Side-chain replacements in a minibinder against a sigma-70 family RNA polymerase sigma factor

Target, a sigma-70 family sigma factor from Microbacteriaceae: MTAEAAAVPAVRHVSVATALNVPNFVEREAPALLDYFGRRVPAEDAADLLGETLVVVWRRVSVIPNDETRARMWLYGVARKVLSGHRRSTKRQTALAEKLRLELSVQPVHEATEFDRVREQIAQLPEIDREIIGLVYWEGFSLTEVAGILGMRPATVRSRHARARATLRLALGT

Starting binder, 63 residues: MNEKVLKKFKKELKELFKELLTMKNKDESSKKLKKFLKEFFKEFKKDFDFSEESDKKMKKKLL

The site has two parts. Binder helices 1 and 2 cover a largely nonpolar target surface that includes Pro23, Val26, Leu54 and Trp58, bordered by the charged Glu27 and Arg59. A binder loop then passes target Leu34 and leads to helix 3, which lies against target Phe115, Tyr137, Trp138 and Leu168.

The structures and outcomes described here are all computed, and none has been measured. Every replacement is in the binder, and each design is made from and compared with the running best, initially the starting binder. Replacements are carried forward only where stated.

(1) The first design combines Ser29Glu and Phe50Leu. Ser29, in helix 2, touches target Trp58, and Phe50, in the loop, rests on target Leu34 and Asp35. Predicted affinity is lower. The complex is too uncertain for new contacts to be assigned. A smaller side chain may cover target Leu34 less well, or a carboxylate may be poorly placed beside the tryptophan.

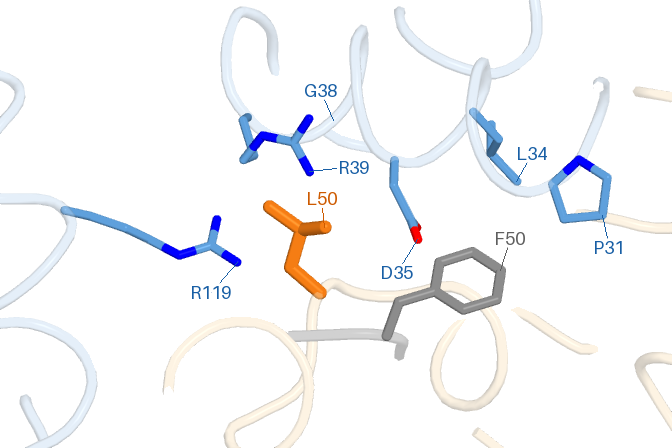
Phe50Leu, with the old side chain in gray, the new one in orange and target residues, including Pro31, Leu34 and Asp35, in blue. Dashes in these pictures mark polar contacts in a single prediction; the text goes by what most predictions agree on, which may be fewer bonds.

(2) Leu13Val and Lys18Glu both lie in helix 1, where Leu13 contacts target Val26 and Leu54, and Lys18 contacts target Pro23. The pair is predicted to strengthen binding, and this design becomes the running best. Val13 reaches only target Val26, while Glu18 stays against target Pro23. These contacts do not explain the gain, and neither replacement can be credited alone.

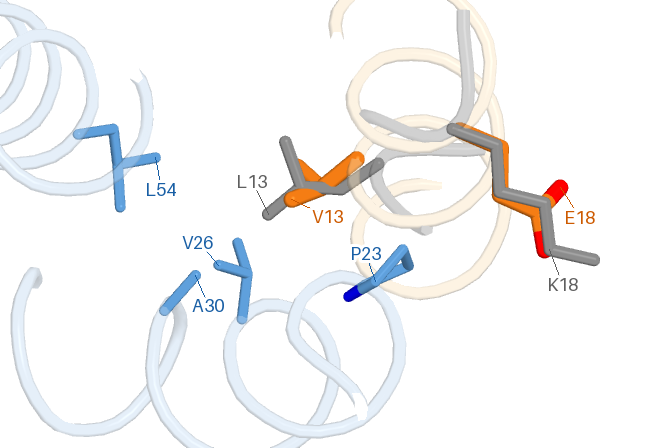
Leu13Val and Lys18Glu beside target Pro23, Val26, Ala30 and Leu54.

(3) Ser54Leu and Leu62Phe alter helix 3. Ser54 grazes target Trp138, while Leu62 lies against target Tyr137 and Leu168 and hydrogen-bonds through its backbone to target Arg165. The design scores below the running best. Leu54 meets target Arg39 and Trp138, and Phe62 extends to target Ile133. However, the hydrogen bonds from binder Asp55 to target Trp138 and from the binder Leu63 backbone to target Arg169 disappear, suggesting that the combined bulk shifts the helix.

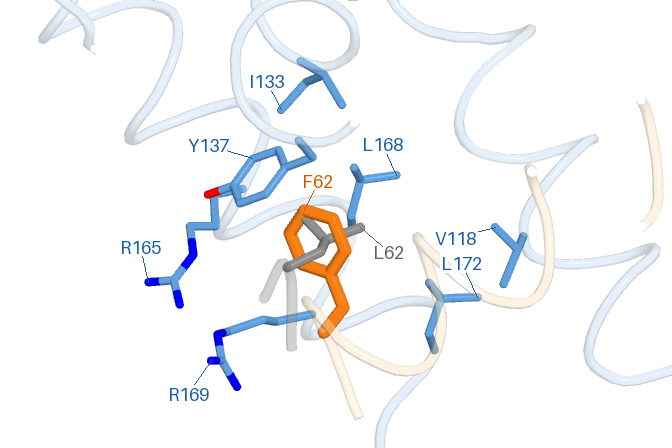
Leu62Phe among target Ile133, Tyr137, Arg165 and Leu168.

(4) This design carries Lys10Glu, Phe17Val and Leu63Ile. In helix 1, Lys10 touches target Glu27 and Pro31, and Phe17 sits among target Val22, Pro23, Val26, Leu54, Val57 and Trp58. The terminal Leu63 contacts target Arg169 and Leu172. Together the replacements are expected to reduce affinity greatly. No reliable binding arrangement emerges. Valine probably underfills the nonpolar pocket, and Glu10 may repel target Glu27, but the effects cannot be separated.

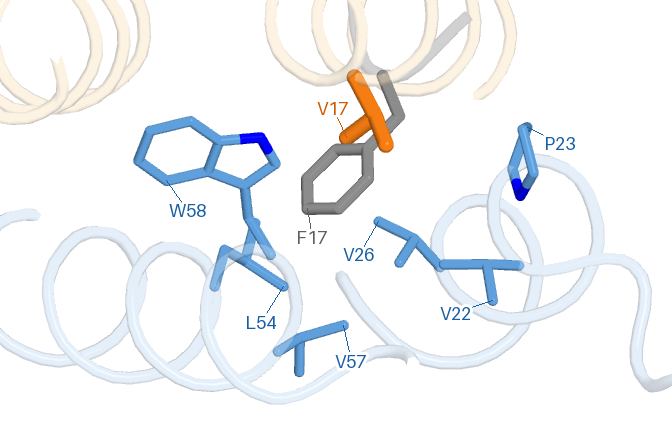
Phe17Val with target Val22, Pro23, Val26, Leu54, Val57 and Trp58.

(5) Lys14Tyr is paired with Asn25Met. Lys14, in helix 1, touches target Pro23, hydrogen-bonds to target Asn24 and forms a salt bridge with target Glu27. The loop residue Asn25 has no consistent partner. Predicted affinity is much lower. Tyr14 keeps the same neighbors but makes neither polar bond, and Met25 only brushes target Trp58. Binder Phe17 also loses contact with target Pro23. The missing polar bonds are a plausible cause.

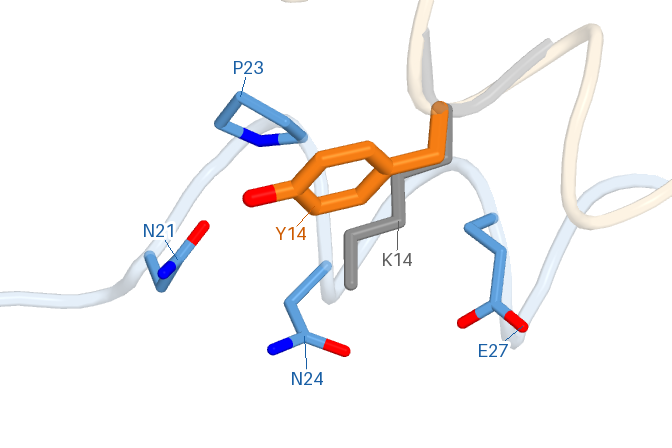
Lys14Tyr next to target Pro23, Asn24 and Glu27.

(6) Phe41Leu and Phe48Met replace two aromatic residues, Phe41 in helix 2 against target Ala47 and Phe48 in the loop against target Leu34. The change is computed to be unfavorable. Both new side chains keep the same partners, so the contacts offer no clear explanation. Flexible methionine may cover target Leu34 less effectively than a rigid ring.

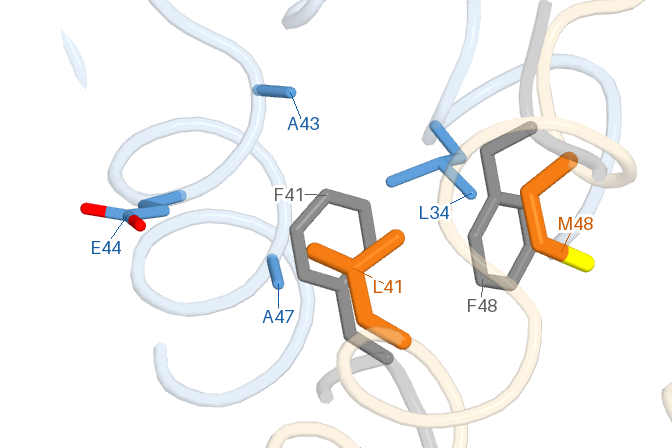
Phe41Leu and Phe48Met near target Leu34, Ala43, Glu44 and Ala47.

(7) Lys14His changes the binder residue that bonds to target Asn24 and Glu27, and Asp49Glu lengthens a loop residue with no regular target contact. Predicted affinity is essentially unchanged, and the running best stands. His14 hydrogen-bonds to both of the lysine's polar partners, while Glu49 remains unengaged. Set beside design 5, this suggests that polar bonding at position 14 matters more than lysine itself.

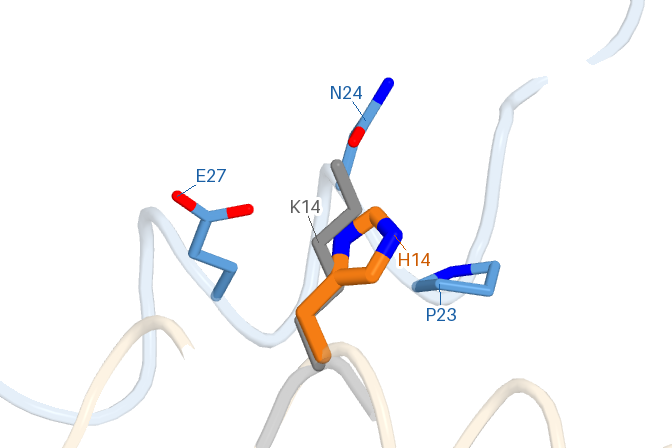
Lys14His next to target Pro23, Asn24 and Glu27.

(8) Lys26Glu, Leu37Pro and Met58Phe are introduced together. In helix 2, Lys26 touches target Trp58 and Leu37 touches target Leu50. In helix 3, Met58 lies among target Val118, Ile122, Tyr137 and Trp138. The design scores above the running best, and all three replacements are carried forward. Glu26 forms a salt bridge with target Arg59, Pro37 fits against target Ala47, Leu50 and Gly51, and Phe58 newly reaches target Phe115, Ile133 and Leu168. Charge pairing and a better-filled pocket may both contribute. Proline usually strains a helix, but its compact ring may suit a surface formed partly by alanine and glycine.

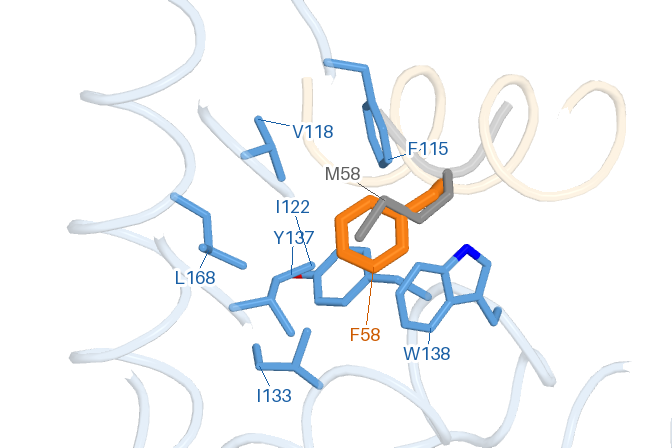
Met58Phe among target Phe115, Ile122, Ile133, Tyr137, Trp138 and Leu168.

(9) Lys61Arg and Leu62Phe sit at the end of helix 3. Lys61 touches target Tyr137 and hydrogen-bonds to the target Val136 backbone, and Leu62 contacts target Tyr137, Leu168, Arg169 and Leu172. The pair is expected to enhance affinity and joins the running best. Arg61 bonds to the backbone of target Tyr137 and Trp138, which its broad guanidinium group seems well suited to span. Phe62 lies against target Tyr137, Arg165, Leu168 and Arg169. Since Leu62Phe also appears in design 3, its value may depend on the surrounding residues, or the gain may come from the arginine.

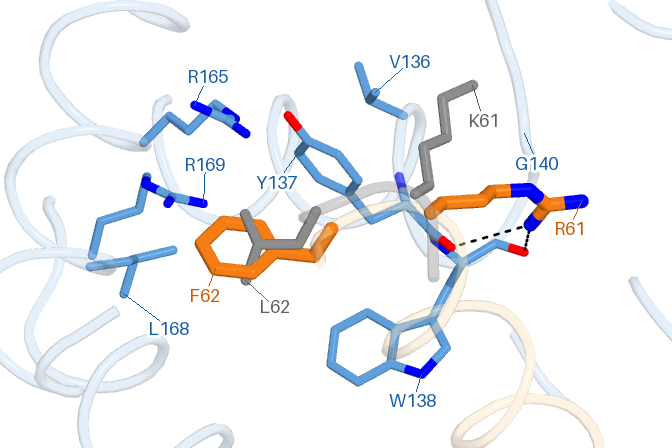
Lys61Arg and Leu62Phe with target Tyr137, Trp138, Arg165, Leu168 and Arg169.

(10) Phe9Met is combined with Asp55Glu. Phe9, in helix 1, covers target Ala30, Pro31 and Leu50. Asp55, in helix 3, pairs with target Arg119 and hydrogen-bonds to target Trp138. These replacements are predicted to weaken binding. Met9 touches target Ala30 and Leu34 instead, and Glu55 keeps the salt bridge but loses the hydrogen bond. The longer acid may misplace its carboxylate, and the loss of the ring may add to the cost.

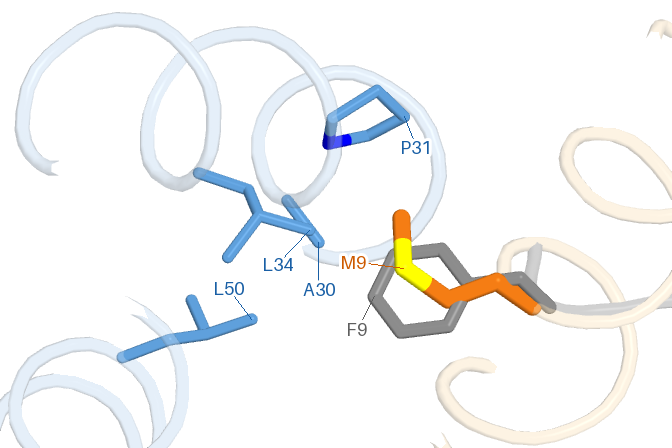
Phe9Met beside target Ala30, Pro31, Leu34 and Leu50.

(11) Glu18Ala and Leu20Lys alter helix 1, where Glu18 touches target Pro23 and the Leu20 backbone hydrogen-bonds to target Trp58. This design scores far below the running best. Both interactions persist, and Lys20 also leans on the tryptophan, so the local contacts explain little. Elsewhere, binder Leu21 leaves target Trp58 and binder Asp55 loses its bond to target Trp138, which may reflect poorer overall seating.

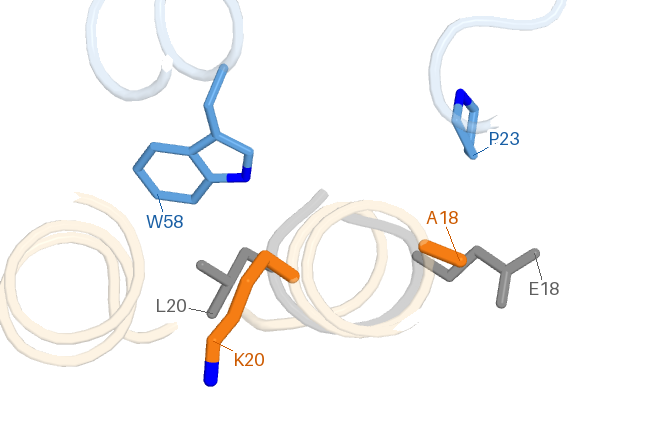
Glu18Ala and Leu20Lys with target Pro23 and Trp58.

(12) Phe9Glu replaces the ring over target Ala30, Pro31 and Leu50, and Arg61Asn replaces the residue bonded to the backbone of target Tyr137 and Trp138. The combination is computed to be strongly unfavorable. Glu9 makes no lasting contact, Asn61 retains only target Tyr137, and binder Lys14 loses its salt bridge. A carboxylate probably suits the nonpolar patch poorly, and asparagine may be too short to make both backbone bonds.

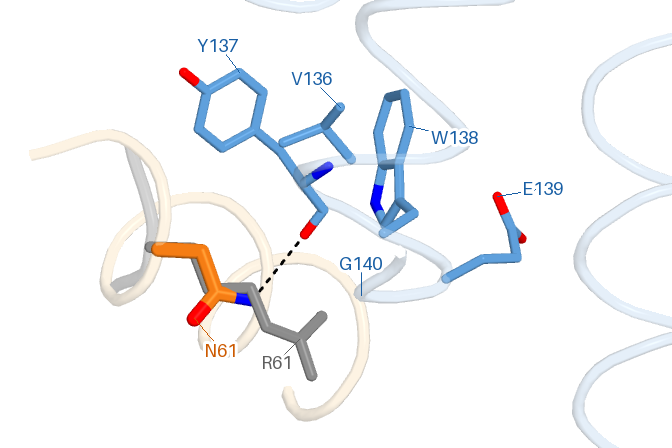
Arg61Asn along target Val136, Tyr137, Trp138, Glu139 and Gly140.

(13) This design carries Lys14Ile, Leu33Val and Phe50Trp. Lys14 bonds to target Asn24 and Glu27, Leu33 in helix 2 contacts target Leu54, Val55 and Trp58, and Phe50 covers target Pro31 and Leu34. Predicted affinity is far lower. The binder cannot be placed with confidence, so any explanation is tentative. Isoleucine has no polar side-chain group, valine has less reach than leucine, and tryptophan may crowd the loop.

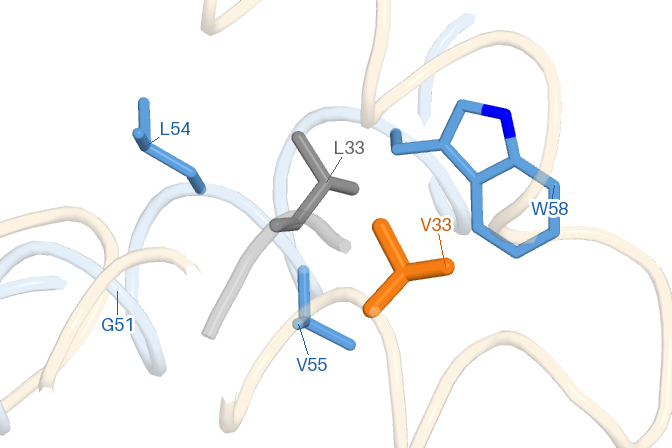
Leu33Val, overlaid on the earlier design's pose, with target Gly51, Leu54, Val55 and Trp58.

(14) Leu6Pro and Arg61Lys lie near opposite ends of the binder. Leu6, in helix 1, touches target Pro31, and Arg61 bonds to the backbone of target Tyr137 and Trp138. The pair is predicted to weaken binding markedly. Pro6 does not engage the target, and Lys61 rests on target Val136 and Tyr137 without those bonds. Binder Asp55 also loses its bond to target Trp138. Positive charge alone seems insufficient at position 61, although the proline may also disturb helix 1.

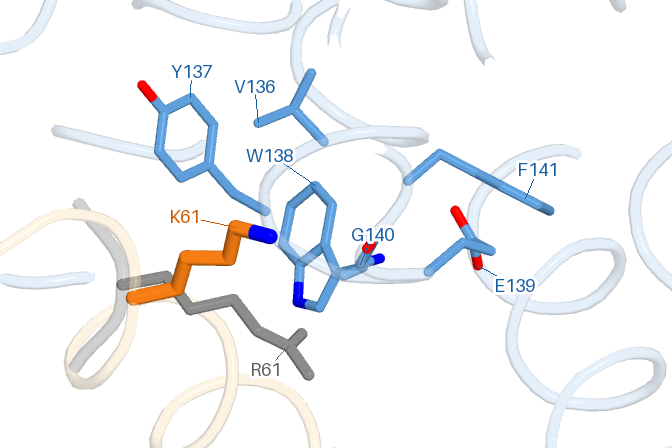
Arg61Lys along target Val136, Tyr137, Trp138 and Gly140.

(15) Glu18Tyr accompanies Ser30Phe. Glu18 touches target Pro23, and Ser30, in helix 2, touches target Val55. The replacements are expected to reduce affinity. Tyr18 keeps the same partner and Phe30 spreads onto target Trp58 and Arg59, but the salt bridge from binder Glu26 to that arginine is lost. The ring may displace a charge pair worth more than the added packing.

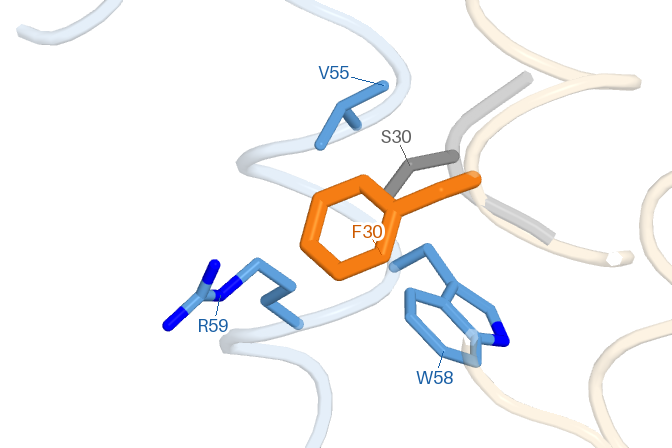
Ser30Phe beside target Val55, Trp58 and Arg59.

(16) Lys38Arg and Phe41Arg lie in helix 2. Lys38 forms a salt bridge with target Asp48, and Phe41 now touches target Ala43 and Glu44. Predicted affinity is higher, and both replacements are kept. Arg38 maintains the salt bridge, Arg41 lies along target Ala43, Glu44 and Ala47, and binder Ser30 gains a hydrogen bond to target Arg59. Extra positive charge probably suits this acidic stretch, although Arg41 forms no modelled salt bridge.

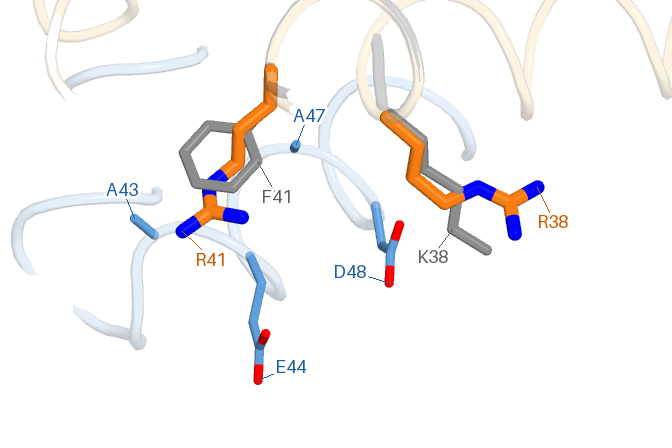
Lys38Arg and Phe41Arg with target Ala43, Glu44, Ala47 and Asp48.

Design 16 is the best overall, with predicted affinity far higher than that of the starting binder. It carries Leu13Val, Lys18Glu, Lys26Glu, Leu37Pro, Lys38Arg, Phe41Arg, Met58Phe, Lys61Arg and Leu62Phe.

Final binder: MNEKVLKKFKKEVKELFEELLTMKNEDESSKKLKKFPREFRKEFKKDFDFSEESDKKFKKRFL

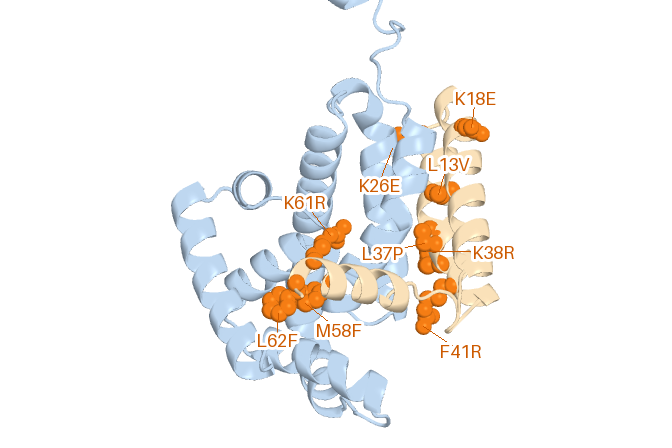
The whole final complex, with the target in pale blue, the binder in pale orange and side chains that differ from the start as orange spheres.

The predictions favor a binder that fills both nonpolar parts of the site and matches the charges around them. Because replacements are always made in groups, the preference at any one position is an inference. On the first surface, the favored binder places Phe9 over target Ala30 and Pro31, Phe17 in the pocket between target Val26 and Trp58, and Leu21 and Leu33 against that tryptophan. Compact residues are accommodated at binder positions 13 and 37, and binder Phe48 and Phe50 cover target Leu34. On the second surface, aromatic rings at binder positions 58 and 62 adjoin target Tyr137.

Around these patches, the predictions favor lysine or histidine at binder position 14 for target Asn24 and Glu27, glutamate at 26 for target Arg59, and arginines at 38 and 41 near target Asp48 and Glu44. They also favor aspartate at binder position 55 for target Arg119 and Trp138, arginine at 61 for the target backbone and, for less clear reasons, glutamate at 18. They disfavor designs that shrink the nonpolar residues at binder positions 9, 17 and 33, put charge at 9 or 20, add bulk at 30 or 54, or give up the polar bonds at 14, 55 and 61.